User: This site on PocR, the Pdu/cob regulatory protein of Enterobacteriaceae, mixes leucines and a tryptophan with acidic and polar side chains. How can a minibinder cover the greasy parts while accommodating the rest?

The target is: MTVKMKKALRYIDAHLSDDLRLEDVASHVYLSPYYFSKLFKKYQGIGFNAWVNRQRMVSARELLCHSGWSIASIARNLGFSQTSYFCKVFRQTYQITPQAYRQQINESSRPPSI

The starting binder, 64 residues long, is: SLEEPARIFDRLEPILLNAARRRGTPRALEAGERASRAIAEFRRTGEPEEAIRASRRLKDILAQ

Co-folded model of the target and the binder:
């Protein structure tokens, strides 16, 4: 993976709570948006928007397990302007609602990882 | 559950610190700064316990 792609992935992970746009990441690594989009899909295997949503969903599970944050608060802090859309993406990703996932983890009495 | 603490902190630290800034209270900002310092120390020493404690405290404050 190129130095520019590694830099882009680190930038994405540092800005998941923002209105993160492909053109901002492309600019950060000194590439045009068009070329960056093609390069990203080539190296990551999926498109930019799909990747960002995947990273947000991984972080959502961590926050559901290890915080008392409301679902709305989690959605907002992962860059979703609407809680309902966050819940839709989460359910599509994991086949379970965020609320049910939290309940499942609480019932397992699993200790927090951090 | 078996994920390395360093990888978890890489994902969560920016989220927690941004949330602390949004809250903006002296308590949230102080807890954010303490978590940031503890995570930096973990990255230098490999000792995760203080970073875990400070991150949990920050999360608890932000949940209120």
């Amino acid at each position: 993976m190129t130095v520019k792609m590694k830099k882009a992935l680190r930038y994405i992970d540092a800005h998941l709570s923002d209105d993160l746009r492909l053109e901002d990441v492309a600019s950060h690594v000194y590439l045009s948006p068009y070329y960056f989009s093609k390069l990203f899909k080539k190296y990551q295997g999926i498109g930019f928007n799909a990747w960002v949503n995947r990273q947000r969903m991984v972080s959502a599970r961590e926050l559901l397990c290890h915080s008392g944050w409301s679902i709305a608060s989690i959605a907002r802090n992962l860059g979703f302007s609407q809680t309902s859309y966050f819940c839709k993406v989460f359910r599509q990703t994991y086949q379970i609602t965020p609320q049910a996932y939290r309940q499942q983890i609480n019932e397992s009495s699993r200790p927090p990882s951090i | 559950s078996l994920e390395e603490p360093a990888r978890i902190f890489d994902r969560l630290e920016p989220i927690l610190l941004n949330a602390a800034r949004r809250r903006g209270t002296p308590r949230a900002l102080e807890a954010g700064e303490r978590a940031s310092r503890a995570i930096a120390e973990f990255r230098r020493t490999g000792e995760p316990e203080e970073a875990i404690r400070a991150s949990r405290r920050l999360k608890d404050i932000l949940a209120q």

Reply: The binder's first helix lays Leu12, Ile15 and Leu16 against target Leu63, Leu78 and Trp69, respectively, while its third helix meets the Trp69 loop and the target's tail. All structures and outcomes here are computed predictions about the interface, not measurements.

User: What happens on mutating the binder's isoleucine 15 to glycine and asparagine 18 to phenylalanine?

Reply: Predicted binding is sharply reduced, with no reliable pose. Glycine removes the side chain covering target Leu78 and may loosen the helix, while phenylalanine adds bulk where Asn18 only grazes target Ser17 and Asp18.

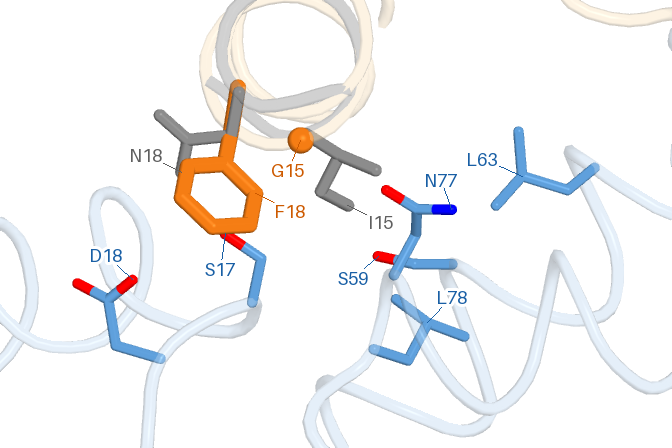
Isoleucine 15 to glycine and asparagine 18 to phenylalanine on the earlier pose, with old side chains gray, new ones orange, and target residues, including Ser17 and Leu78, blue. Throughout, dashed lines are the polar contacts of just the one model drawn; the discussion ignores those that don't recur across predictions.

User: What about arginine 22 to asparagine with glutamate 47 to valine?

Reply: This is expected to help, and becomes the running best. Arg22 hydrogen-bonds to the backbone of target Arg76 but brings like charges together. Asn22 instead rests against target Ser17 in a shifted pose. Relieved repulsion is a plausible reason, though position 47, without lasting contacts, could contribute.

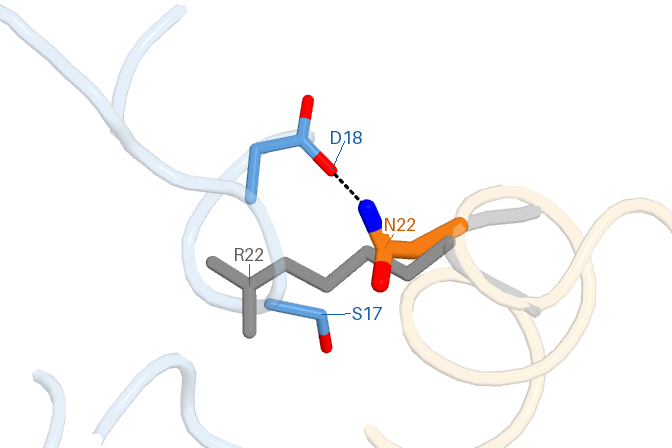
Arginine 22 to asparagine near target Ser17 and Asp18, with the old binder laid onto the new pose.

User: Building on that, serine 55 to aspartate and arginine 56 to valine?

Reply: The pair is expected to hurt badly, and gives no dependable pose. The original residues only brush the target's tail, so contacts do not explain the loss.

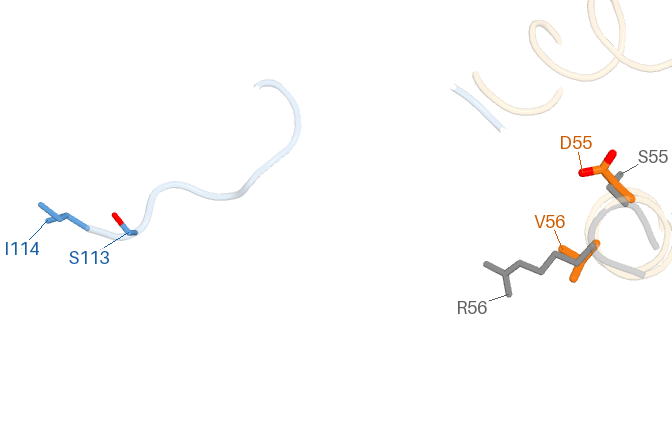
Serine 55 to aspartate and arginine 56 to valine beside target Ser113 and Ile114.

User: Asparagine 18 to aspartate and leucine 62 to serine?

Reply: Predicted binding is greatly reduced, and placement is uncertain. In the running best, Asn18 hydrogen-bonds to the backbone of target Asp13, and Leu62 lies against target Trp69. Aspartate may repel that acidic neighbor, and serine offers the ring little cover.

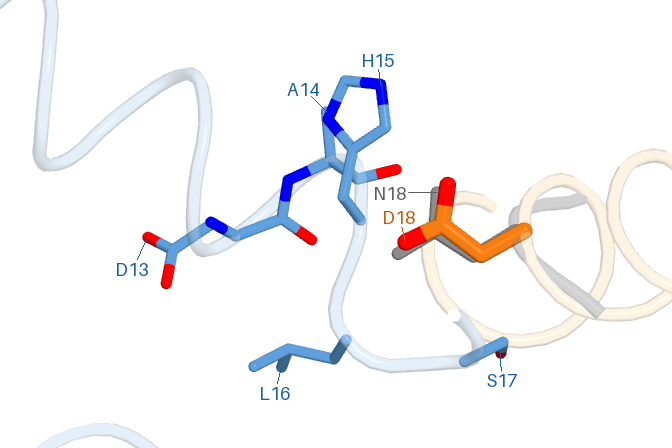
Asparagine 18 to aspartate on the earlier pose, near target Asp13 and Ala14.

User: Asparagine 22 back to arginine, with leucine 62 to tyrosine?

Reply: This is expected to hurt severely, leaving no clear pose. The starting binder docks with Arg22, so suspicion falls on tyrosine, which may crowd target Trp69.

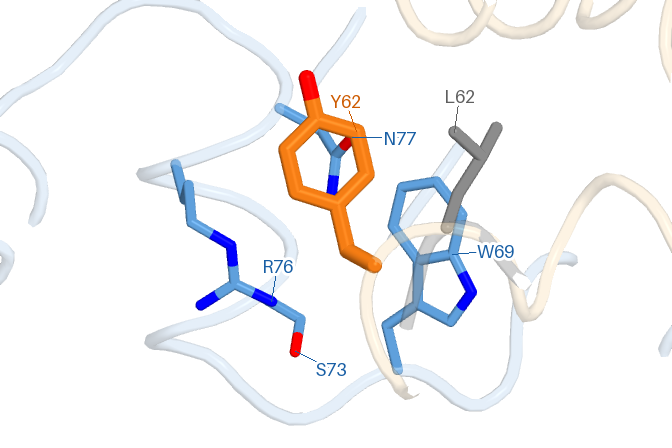
Leucine 62 to tyrosine on the earlier pose, near target Trp69 and Asn77.

User: How about arginine 11 to lysine and arginine 21 to tryptophan?

Reply: Predicted binding is much reduced. Arg11 and Arg21 form salt bridges with target Glu62 and Asp18, respectively. Lysine keeps the charge with less reach and tryptophan drops it, which may explain why no convincing pose emerges.

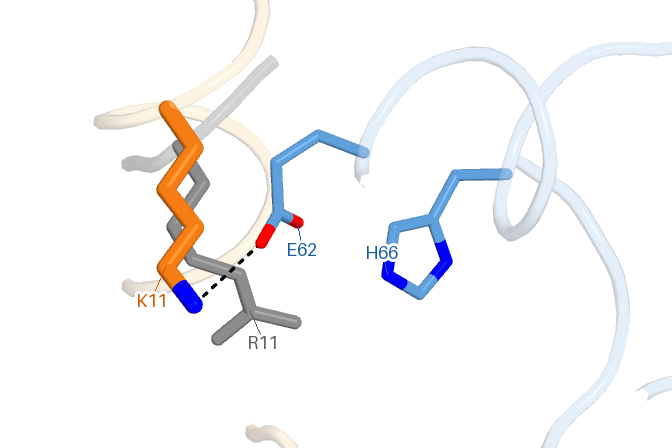
Arginine 11 to lysine near target Glu62 and His66.

User: Serine 1 to glutamate and leucine 12 to glycine?

Reply: These are expected to hurt greatly, with the pose unresolved. Ser1 has no lasting contact, whereas Leu12 leans on target His66, so lost packing and a floppier helix are the likelier causes.

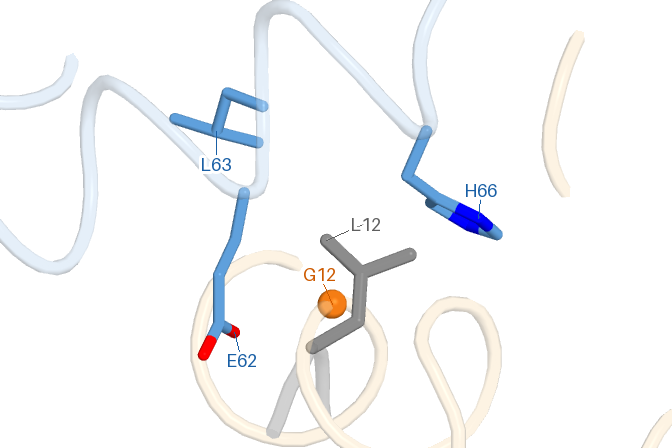
Leucine 12 to glycine beside target Glu62, Leu63 and His66.

User: Arginine 11 to asparagine and leucine 62 to isoleucine?

Reply: Predicted binding is steeply reduced, without a trustworthy pose. Asparagine cannot keep the salt bridge to target Glu62. Isoleucine branches closer to the backbone than leucine and may fit target Trp69 less well.

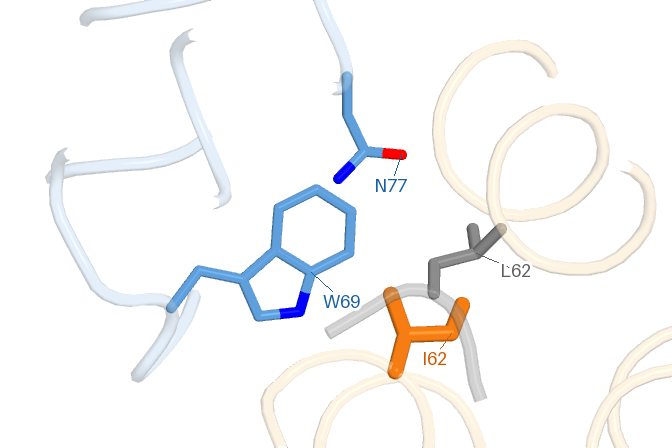
Leucine 62 to isoleucine beside target Trp69 and Asn77.

User: Phenylalanine 9 to isoleucine and isoleucine 15 to serine?

Reply: The combination is expected to hurt badly, and no pose is reliable. Phe9 touches target Ile114, while Ile15 nestles among target Ser59, Glu62 and Leu63, a space that small, polar serine probably cannot fill.

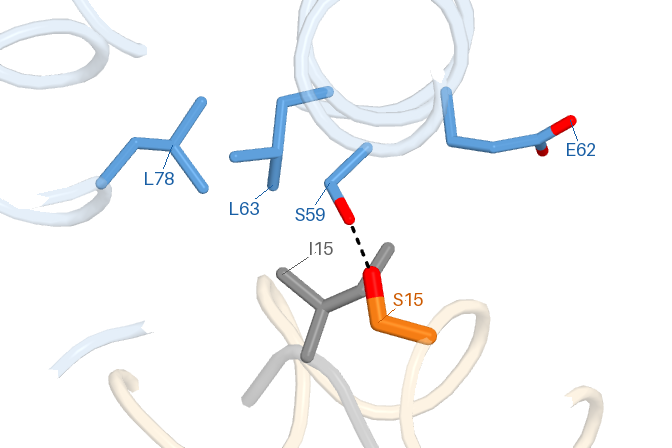
Isoleucine 15 to serine among target Ser59, Glu62, Leu63 and Leu78.

User: What of leucine 12 to tyrosine and alanine 63 to isoleucine?

Reply: Predicted binding is heavily reduced, with no settled placement. Leu12 meets target His66. Binder Ala63 touches target Trp69 and hydrogen-bonds through its backbone to target Ser73 and Arg76. Either larger side chain might disrupt this close approach.

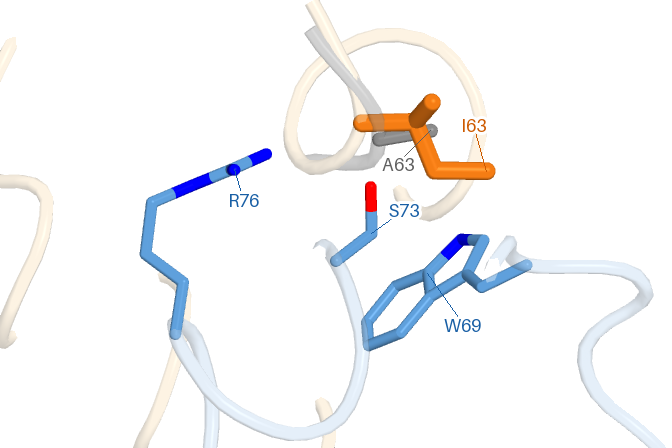
Alanine 63 to isoleucine on the earlier pose, near target Trp69, Ser73 and Arg76.

User: Phenylalanine 9 to tyrosine and isoleucine 52 to tryptophan?

Reply: Together they are expected to hurt severely, and the docking becomes uncertain. Phe9 rests on target Ile114, which Ile52 just skims. An added hydroxyl and a bulky ring may crowd that spot or disturb the binder's own fold.

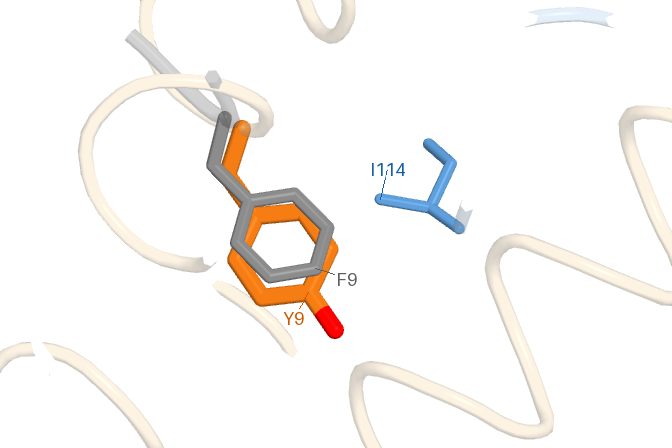
Phenylalanine 9 to tyrosine beside target Ile114.

User: Arginine 27 to glutamate and lysine 59 to methionine?

Reply: Predicted binding is greatly improved, making this the running best. Met59 gives up lysine's hydrogen bonds to the backbone of target His66 and Ile114, and its packing on Trp69. It lies against target His66 and Ser67 and keeps the backbone hydrogen bond to Trp69. An uncharged chain may be easier to bury here.

As the pose shifts, binder Arg11 trades its salt bridge with target Glu62 for a hydrogen bond to Gln55 and packing on Val58 and Ser59. Position 27 has no lasting contact before or after, but the two mutations' effects cannot be separated.

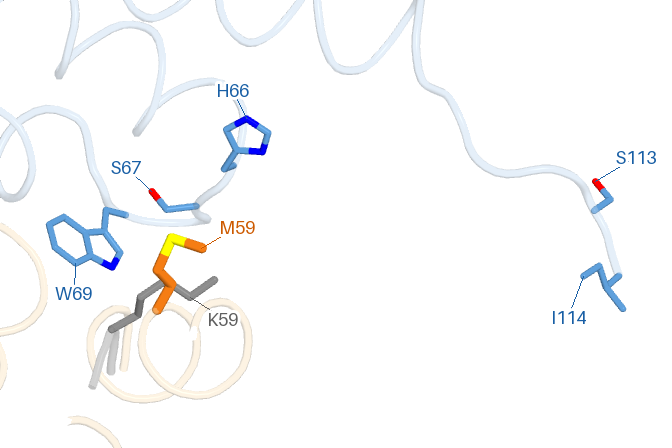
Lysine 59 to methionine near target His66, Ser67 and Trp69.

User: From there, leucine 12 to tyrosine and isoleucine 15 to alanine?

Reply: This is expected to hurt greatly, with no credible pose. In the running best, Leu12 sits against target Glu62 and Leu63, and Ile15 against target Trp69 and Leu78. Tyrosine may overfill one space while alanine underfills the other.

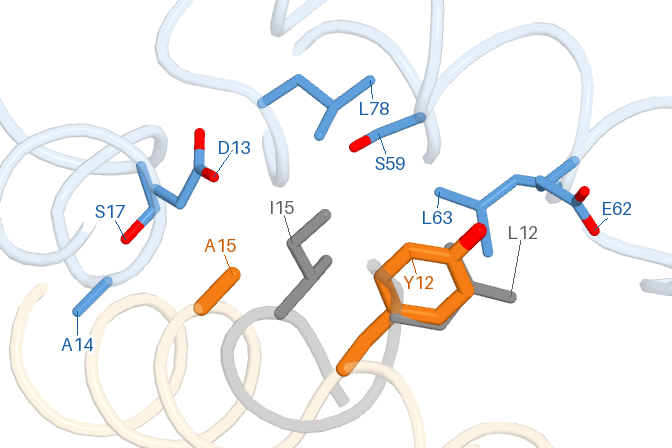
Leucine 12 to tyrosine and isoleucine 15 to alanine near target Glu62, Leu63 and Leu78.

User: Proline 5 to leucine and isoleucine 61 to valine?

Reply: Predicted binding is essentially unchanged, so neither is kept. Leu5 gains a contact with target Ser113, while position 61 stays off the interface. Extra contact with the target's tail may be worth little.

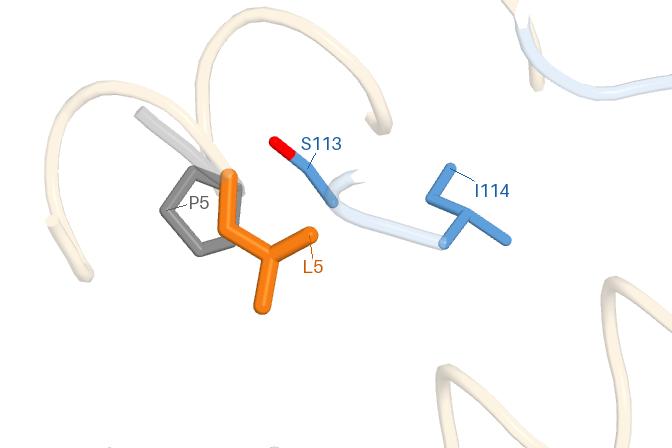
Proline 5 to leucine beside target Ser113 and Ile114.

User: Arginine 11 to histidine and isoleucine 15 to glutamine?

Reply: Predicted binding is strongly reduced. The pose shifts: position 11 leaves target Gln55, Val58 and Ser59 for Glu62, and position 15 leaves target Trp69 and Leu78 for Leu16. Binder Met59 also loses its packing. Glutamine's amide probably suits the hydrophobic patch poorly.

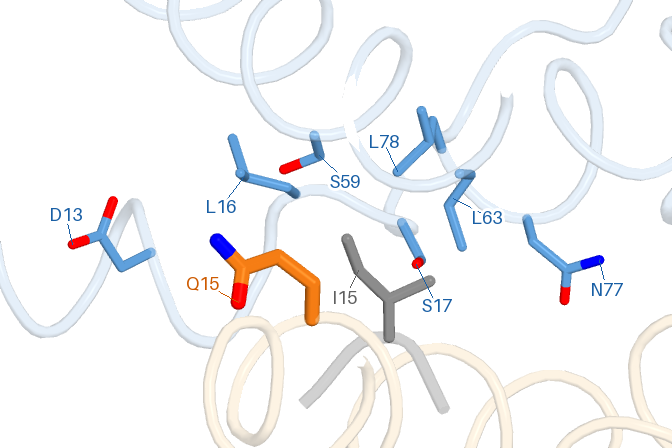
Isoleucine 15 to glutamine near target Leu16, Leu63 and Leu78.

User: Leucine 12 to glutamine and alanine 63 to threonine?

Reply: These are expected to hurt a great deal. Gln12 hydrogen-bonds to target Glu62 but no longer covers Leu63, Thr63 settles against target Gly68, and binder Arg11 loses its bond to target Gln55. The new contacts apparently cannot repay those lost.

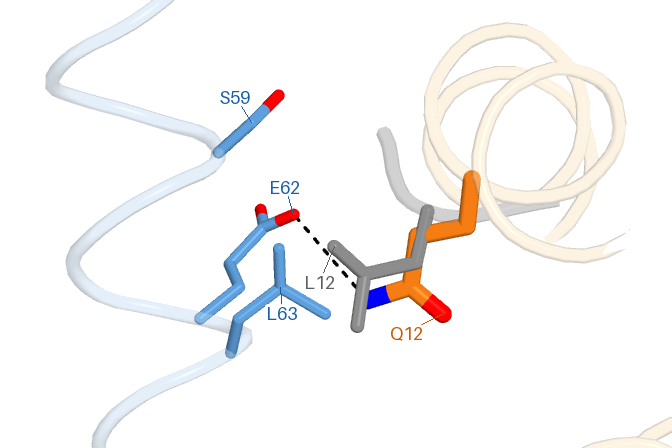
Leucine 12 to glutamine beside target Ser59, Glu62 and Leu63.

User: Arginine 11 to threonine and leucine 12 to glutamate?

Reply: Predicted binding is sharply reduced. Thr11 keeps none of arginine's contacts. Glu12 hydrogen-bonds to target Ser59 but sits against Glu62, where like charges may repel. The binder shifts, and its Leu16 comes off target Trp69.

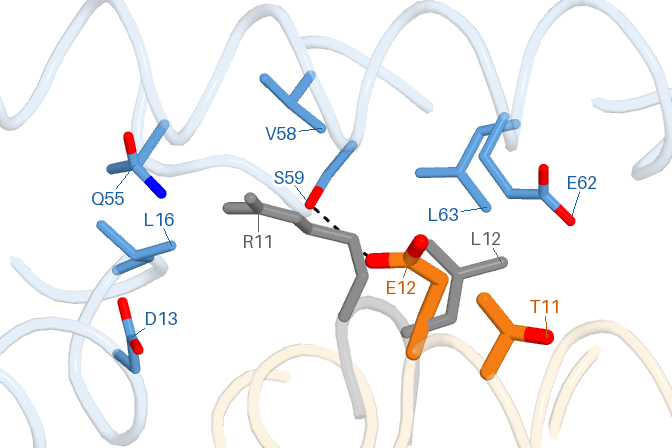
Arginine 11 to threonine and leucine 12 to glutamate near target Gln55, Ser59 and Glu62.

User: Proline 14 to isoleucine and isoleucine 15 to asparagine?

Reply: The pair is expected to hurt badly, yielding no dependable pose. Pro14 fits against target Ala14, where isoleucine may be too bulky, and asparagine would bring a polar group to target Trp69 and Leu78.

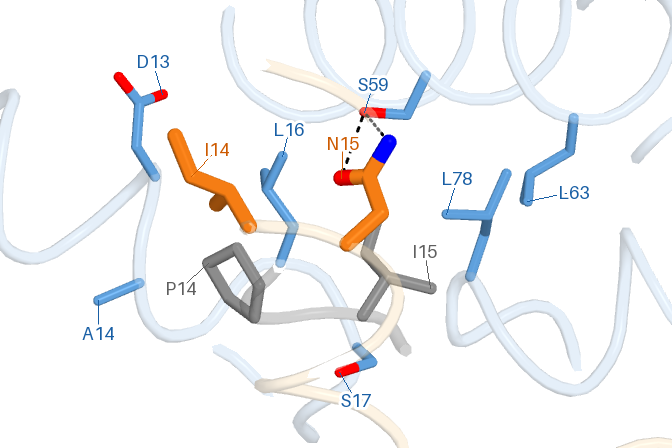
Proline 14 to isoleucine and isoleucine 15 to asparagine near target Ala14 and Leu78.

User: Leucine 16 to alanine and alanine 63 to serine?

Reply: Predicted binding is greatly reduced. Ala16 no longer reaches target Trp69, although Ser63 now touches that ring and makes a backbone hydrogen bond to target Ser73. In the shifted pose, binder Arg11 returns from target Gln55 to Glu62. Losing leucine's cover plausibly outweighs the gains.

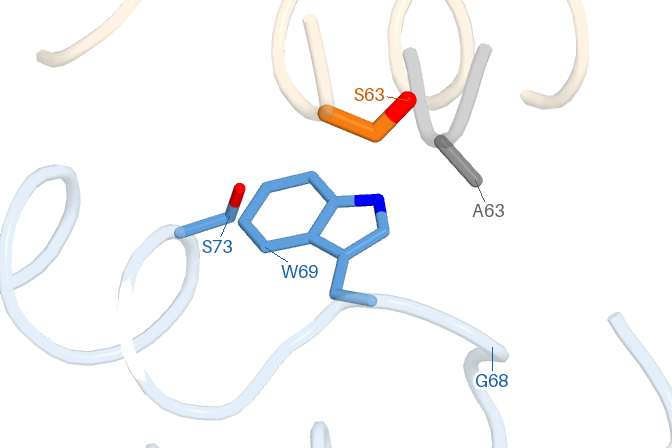
Alanine 63 to serine near target Gly68, Trp69 and Ser73.

User: Which design comes out best overall?

Reply: It combines arginine 22 to asparagine, arginine 27 to glutamate, glutamate 47 to valine and lysine 59 to methionine. Its predicted binding is greatly improved over the start, and its interface is modelled with confidence.

Its sequence is: SLEEPARIFDRLEPILLNAARNRGTPEALEAGERASRAIAEFRRTGVPEEAIRASRRLMDILAQ

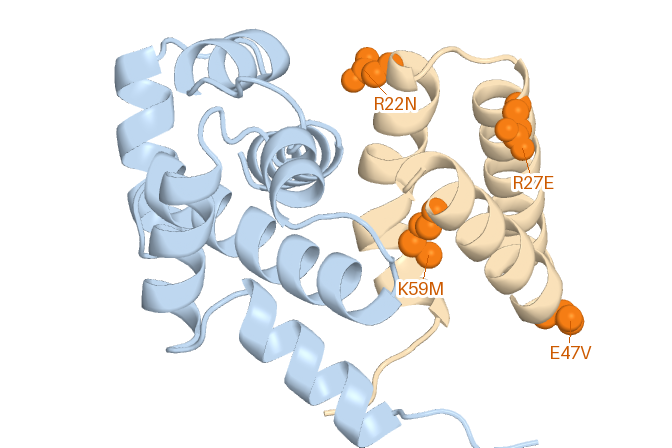
The final complex, with the target pale blue, the binder pale orange and the mutated side chains as orange spheres.

User: So what does this target want from a binder?

Reply: The predictions favor medium-sized aliphatic side chains at the center: binder Leu12 on target Leu63, Ile15 on target Trp69 and Leu78, and binder Leu16 and Leu62 around that same tryptophan. At the rim, they favor a long arginine at 11 reaching target Gln55, methionine at 59 along target His66 and Ser67, and neutral asparagine at 22.

They disfavor small or polar residues at 15, glycine, polar or aromatic ones at 12, trimming Leu16, reshaping Leu62, and positive charge near target Arg76. Since every variant pairs two mutations, each single-position preference remains an inference.